Shaping a minibinder for restriction endonuclease subunit S

The starting design is a 79-residue minibinder that lays its first helix across a largely helical surface of restriction endonuclease subunit S from Phocaeicola vulgatus. All structures and binding outcomes here are computed rather than measured.

Target, possibly one domain of the protein: MGKSCVAKRGKVEWLFQSGFYDSYNTEADTISISEGGNSCGYVQYNSSEFWSGGHCYSLRIKPTSSIVTQFLFHYLKWKETDIMALRIGSGLPNIQKKDLSKVCIAVPTLDKQQQLITLLSAFQMKIENEEMYVINLGVQKQYLLSQMFI

Starting binder: MRRRFDSDDVLTRQELKYAFFEALYDIVVDGNSNVTLSVPFRGANGNIKRLTVVVTDDDDDDDAALARLADSFLSFLRR

Folding the sequences together gives this model.
């Protein structure tokens, strides 16, 4: 039951960026959230260094936190509609840092974070490359039954 | 408590991915032993298919059993 707000207890830091870098304004392997415009609240994972041409918030995960970047990305992407709902204004909407900082996440143990990442990656590959099968799992101390299909 | 993730709208692949993530989160993180996900999606060959995942476990206190079930599911998906 370990829920934490994004900025609560200093686990994650939001950085506002507006084109301050000579070559790149966002580091590789980061999560960004668009601050303004029609796409404000859009959650993006950046696997390489890139030039941000507009207003965005970048996440900095403190080194001492037990949060895996890919878990956080998937969690925030899962909640993207809730993040986009924070926007104000209709012509040129934006998201205020104070409102974004109130977003809470439930961060499980590192082992569970890794399990979720691994399962989701395998599912993604299965969807992209092969047809999904109907999967029905029934468990009543019969964990061994599911293993018998290996 | 039984959780149900139901939709008649055909999901995009991204919507399907995060419907599945939500179900997995409920099983792996929250320890919910009674989860049903049933959603239509468009398969790789263009056909409309339905992903159905039903997890039922009478032992709600055994997080290790749920983790082993998740690992078995991963093994199945990777074949």
């Amino acid at each position: 039951m370990g829920k934490s707000c994004v900025a609560k207890r200093g686990k994650v830091e939001w950085l506002f960026q507006s084109g301050f870098y000579d070559s790149y304004n966002t580091e590789a392997d980061t999560i960004s959230i668009s601050e303004g415009g029609n796409s404000c609240g859009y959650v993006q994972y950046n696997s390489s260094e890139f030039w941000s041409g507009g207003h965005c918030y970048s996440l900095r995960i403190k080194p001492t936190s037990s949060i895996v970047t890919q878990f956080l990305f998937h969690y925030l992407k899962w909640k993207e509609t809730d993040i986009m709902a924070l926007r104000i204004g209709s012509g040129l909407p934006n998201i205020q840092k104070k409102d974004l900082s109130k977003v809470c996440i439930a961060v499980p143990t590192l082992d569970k974070q890794q399990q979720l990442i691994t399962l989701l990656s395998a599912f993604q590959m299965k969807i992209e490359n092969e047809e999904m099968y109907v999967i029905n799992l029934g468990v009543q101390k019969q964990y061994l039954l599911s293993q018998m299909f290996i | 408590m039984r959780r149900r993730f139901d939709s008649d709208d055909v999901l995009t692949r991204q919507e399907l991915k995060y419907a599945f993530f939500e179900a997995l989160y409920d099983i792996v993180v929250d320890g919910n032993s009674n989860v049903t996900l049933s959603v239509p999606f468009r398969g790789a060959n263009g056909n409309i298919k339905r992903l159905t995942v039903v997890v039922t476990d009478d032992d709600d206190d055994d997080d290790a059993a749920l983790a082993r079930l998740a690992d078995s599911f991963l093994s199945f998906l990777r074949r």

On that first helix, binder Y18, F21 and Y25 gather around target W78, while binder L16, F20 and L24 follow the target helix bearing L119, F123 and I127. The binder's second helix and strands add contacts alongside.

True or false: F20L+L74R would outperform the starting design in binding the target. False, the two are predicted to tie, and the start remains the running best. Leucine at binder position 20 keeps target F123 and adds L120, while R74 gives up target T118 and L119. The pose shifts, and gains may offset losses.

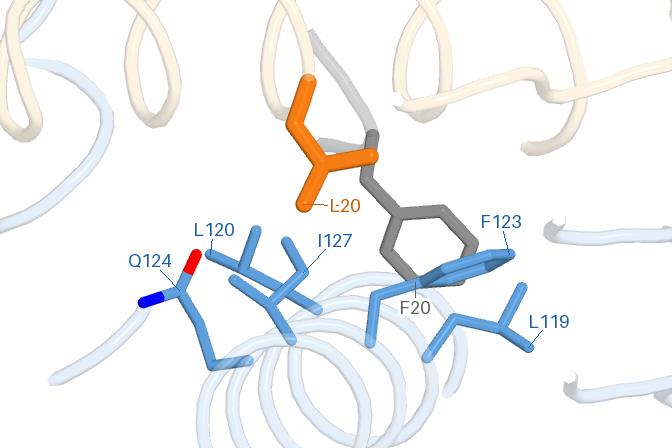
F20L beside target L120 and F123, with the old side chain gray, the new one orange and target residues blue. Throughout, dashed lines are the polar contacts of just the one model drawn; the discussion ignores those that don't recur across predictions.

What does L16I+K17W do to the strength of the complex? It is predicted to weaken it. Binder W17 spreads over target L120, F123, Q124 and I127 but lacks the lysine's hydrogen bond to Q124, and I16 leaves target F123 and I127. The binder sits differently, perhaps to accommodate the bulky ring.

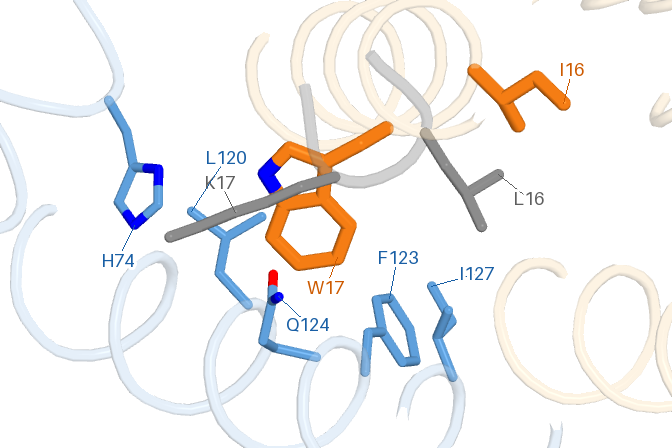
K17W and L16I near target L120, F123, Q124 and I127.

Does L16F+F21L leave affinity intact? No, predicted affinity drops sharply, and the mutant cannot be placed reliably. Binder L16 lay against target F123 and I127, and F21 among target H74, W78, L116 and L120. Leucine may underfill that aromatic pocket, though crowding at position 16 could also matter.

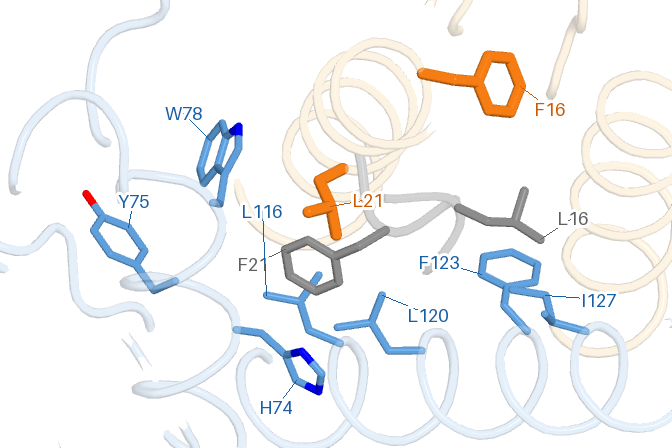
F21L and L16F with target H74, W78, L116, F123 and I127.

Weaker or stronger: the binder with R13A+A70V? Neither, by prediction. Binder A13 loses the arginine's hydrogen bond to the backbone of target I127, while V70 leans more fully on target L119 than alanine did. That bond seems dispensable, or the added packing compensates.

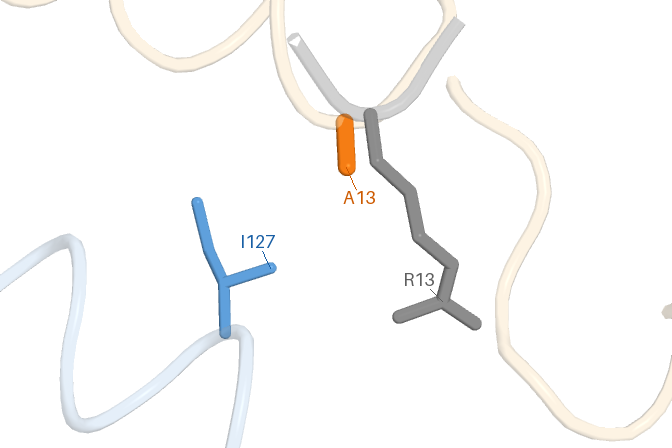
R13A beside target I127, with the old binder laid onto the new pose.

Does F20L+F76A raise binding? It doesn't; computed binding is flat. Binder L20 again reaches target L120 as well as F123, and A76 drops the ring's contact with target I135. The design apparently copes without these two rings.

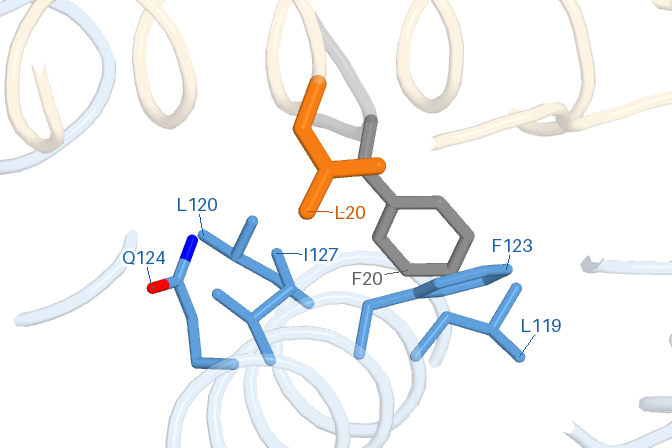
F20L among target L119, L120 and F123.

Would F41Y+V54T disrupt binding? No, modelled binding looks undisturbed. Both sites lie on binder strands: Y41 loses the contact with target M132, and position 54 has no stable partner before or after. These sites seem to contribute little.

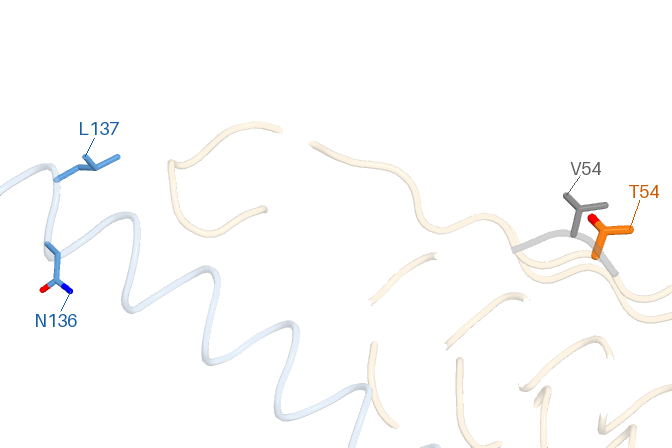
V54T with target N136 and L137.

True or false: D57W+L77Y+R79I would outperform the running best. False, it is expected to underperform. Binder W57, in a loop, only grazes target L119, and Y77 swaps several light contacts for one with target E130. The backbone hydrogen bond from binder position 79 to target K126 disappears, so the added bulk seems a poor trade.

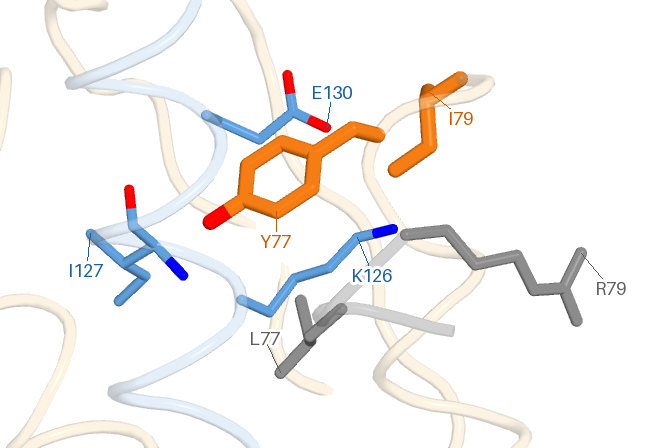
L77Y and R79I near target K126, I127 and E130, with the old binder laid onto the new pose.

What does Y18R+F20D do to the strength of the complex? It greatly weakens it in the prediction, leaving no trustworthy pose. Binder Y18 hydrogen-bonded to target H74 and rested on K77 and W78, while F20 met target F123. Arginine near a lysine and aspartate on a greasy surface are both plausible liabilities.

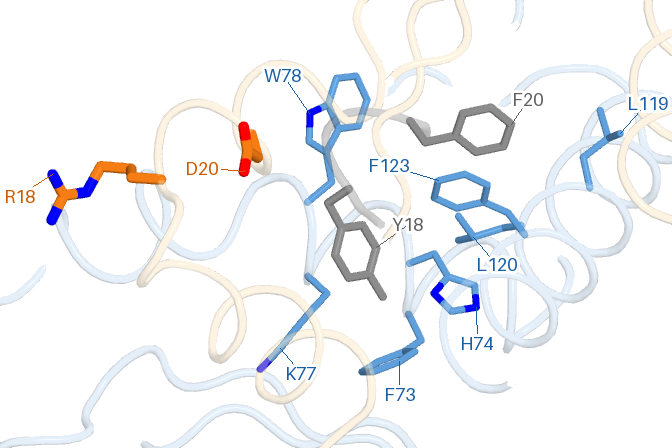
Y18R and F20D laid onto the earlier design's pose, near target H74, K77, W78 and F123.

Does Y18E+L24V leave affinity intact? No, computed affinity falls steeply. Binder E18 loses the tyrosine's hydrogen bond and ring contacts, and brings a negative charge near target E80, which probably repels it. Binder position 24, now shorter, moves from target L119 to L116 and may share the blame.

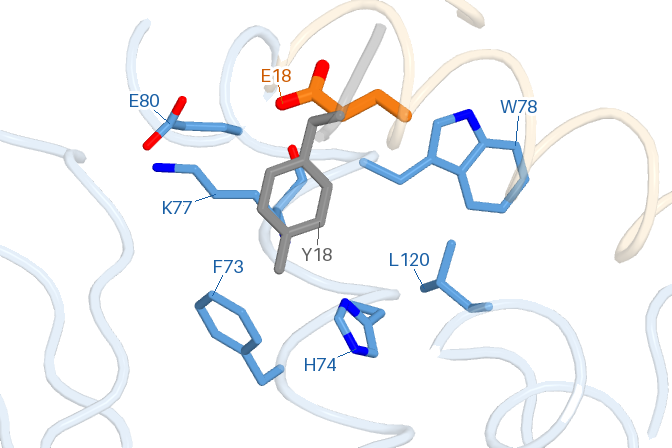
Y18E with target H74, K77, W78 and E80.

Weaker or stronger: the binder with V28A+A67R? Stronger, by prediction, and this mutant becomes the running best. Binder A28 keeps target K112 and L116 and exchanges Q115 for P108, while R67 finds no lasting partner. As the pose shifts, binder K17 gains target F123, and binder R13 forms a salt bridge with target E131. A smaller residue at 28 may let the helix settle better, but neither mutation is tested alone.

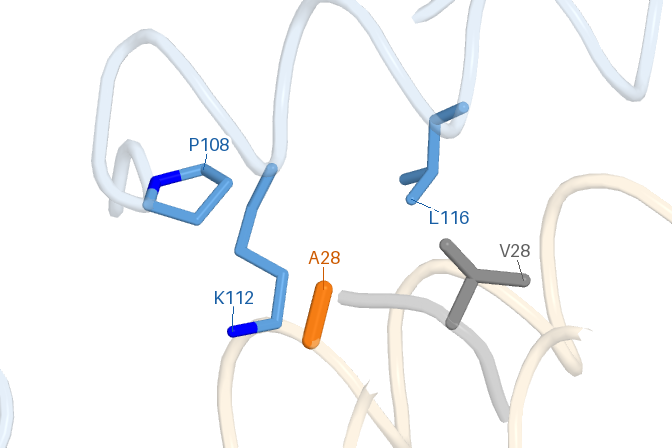
V28A against target P108, K112 and L116, with the old binder laid onto the new pose.

Does R13L+L37V raise binding? It does in the prediction, and both mutations are carried forward. Binder L13 gives up the salt bridge to target E131 but stays on I127, a natural partner for leucine. Binder Q14 gains a hydrogen bond to target Q124, and V29 reaches target A106. Strand position 37 stays off the interface, so any effect there is presumably indirect.

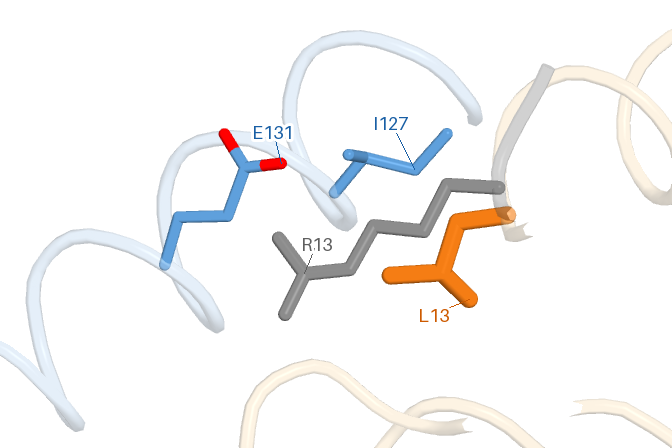
R13L beside target I127 and E131.

Would L24V+A28K+L74F disrupt binding? Yes, modelled binding is badly disrupted. Binder V24 loses target L119, and F74 moves from target A122 and F123 to the charged K126 and E130. Binder K28 makes a backbone hydrogen bond to target K112 but forfeits alanine's fit against P108 and L116. Lost nonpolar packing at all three sites is a likely cause.

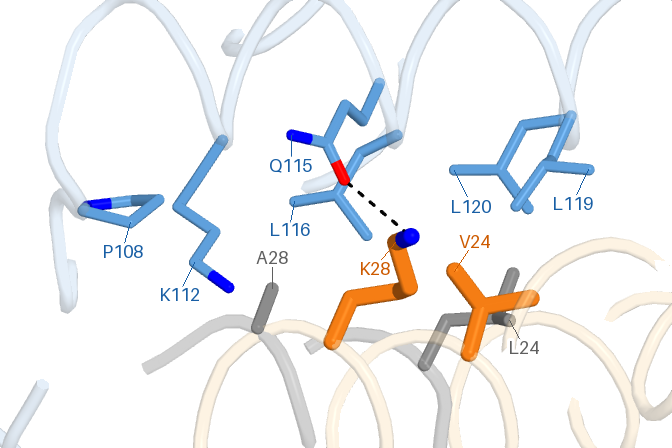
A28K and L24V near target P108, K112, L116 and L119.

True or false: Y18D+A28V+L74Q would outperform the running best. False, it is predicted to fall far short. Binder D18 retains only target W78, losing the hydrogen bond to H74. Position 28 returns to valine and its original contacts, and Q74 leaves target A122 and F123. Every replacement of binder Y18 so far accompanies a large loss, although always alongside other mutations.

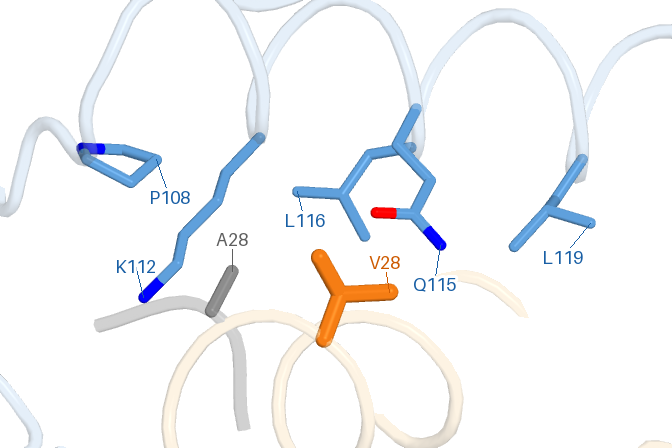
A28V with target P108, K112, Q115 and L116.

What does F20L+L51R do to the strength of the complex? It is computed to weaken it severely. Binder L20 loses target L119, and binder Y18 parts from target H74. Since F20L was tolerated earlier, suspicion falls on L51R, which might disturb the binder's fold. Position 51 holds no steady contact here as either residue, so the contacts leave this unsettled.

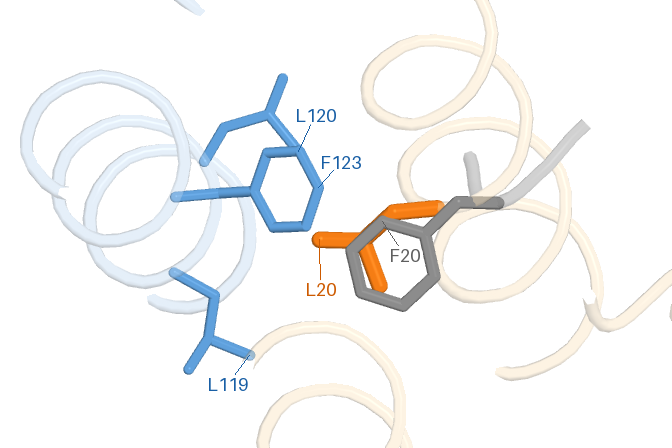
F20L next to target L119, L120 and F123.

Does F20T+E22Q+Y25A leave affinity intact? No, expected affinity plunges, and no dependable pose emerges. Binder Y25 nestled against target F71, Y75 and W78 and hydrogen-bonded to the backbone of A106, work that alanine's side chain cannot do. Binder T20 also offers less nonpolar surface and Q22 alters a partner of target W78, so the cause may be shared.

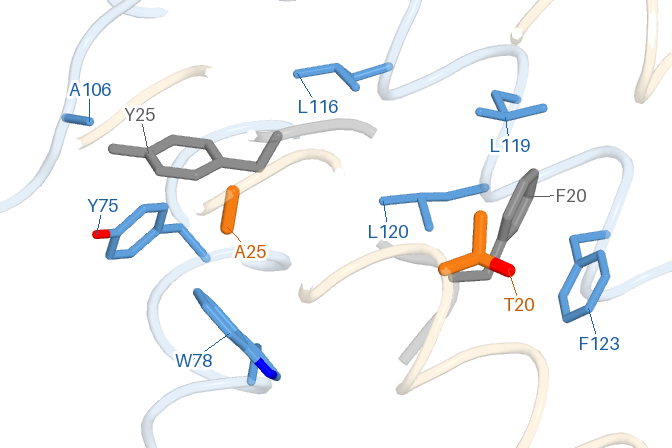
Y25A and F20T with target Y75, W78, A106 and F123.

Weaker or stronger: the binder with E22Y+A70P? Much weaker, by prediction, with its placement uncertain. Binder E22 hydrogen-bonded to target W78, and A70 touched target L119. Proline probably distorts the second helix, and tyrosine may fit poorly beside the tryptophan.

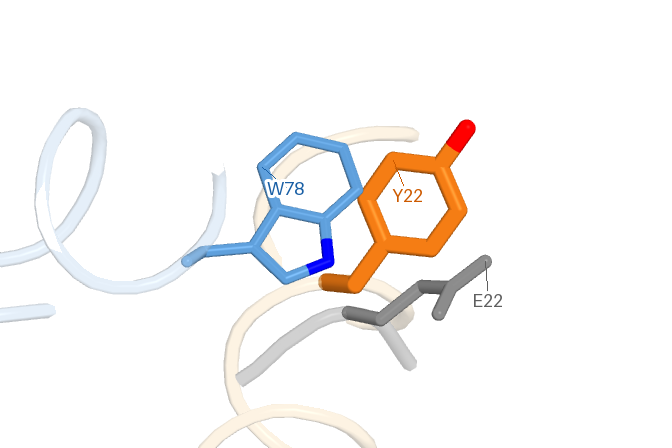
E22Y beside target W78.

Does F21S+E22L raise binding? It doesn't; it lowers predicted binding drastically and yields no convincing pose. Binder F21 was enclosed by target F71, H74, Y75, W78, L116 and L120. A small polar serine would likely leave that pocket empty, and leucine at binder position 22 cannot supply glutamate's hydrogen bond.

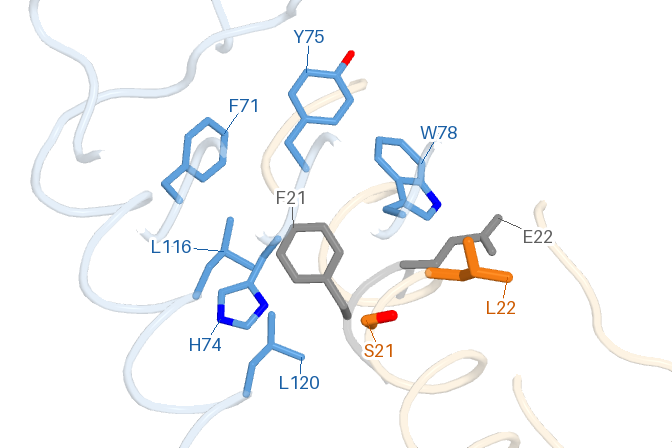
F21S and E22L among target F71, H74, Y75 and W78.

Would S7R+F20L+D62E disrupt binding? No, it enhances predicted binding, and all three mutations are kept. Binder D62, on the second helix, only brushed target K112, whereas the longer E62 forms salt bridges with target R9 and K112. Binder L20 holds target L120 and F123 while releasing L119, and position 7 stays off the interface. The new charge pairs are the likeliest explanation, though D62E is never isolated.

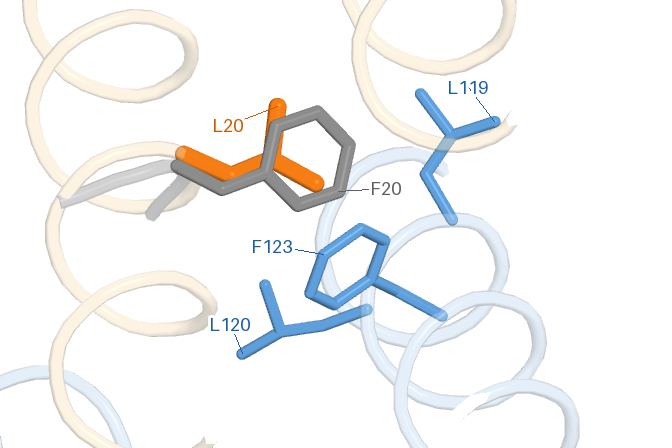
F20L facing target L119, L120 and F123.

The best design overall is this last mutant, carrying S7R+R13L+F20L+V28A+L37V+D62E+A67R. It is predicted to bind far better than the start, with a confidently modelled interface.

Final binder: MRRRFDRDDVLTLQELKYALFEALYDIAVDGNSNVTVSVPFRGANGNIKRLTVVVTDDDDDEDAALRRLADSFLSFLRR

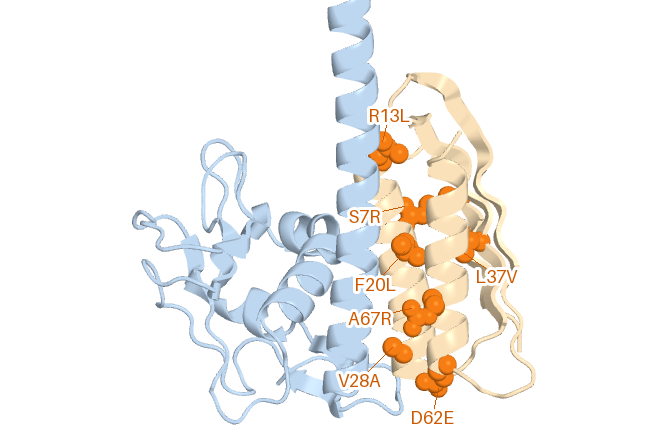
The final complex, with the target pale blue, the binder pale orange and side chains that differ from the start as orange spheres.

For this target, the predictions favor an aromatic core on the binder's first helix: F21 filling the pocket beside target W78, Y18 bonding to target H74, and Y25 reaching the backbone of target A106. Binder E22 rests on the same tryptophan. Around that core they favor leucines at binder positions 13, 16 and 24, leucine or phenylalanine at 20, and a small alanine at 28. On the second helix, they favor glutamate at 62 to reach target R9 and K112, and nonpolar residues at 70, 73, 74 and 77 facing target L119 and F123.

Because the mutations come in groups, these preferences are inferences. With that caution, the predictions argue against charge at binder positions 18 and 51, polar residues at 20, smaller side chains at 21, 24 and 25, bulk at 17 and 28, and proline within the second helix.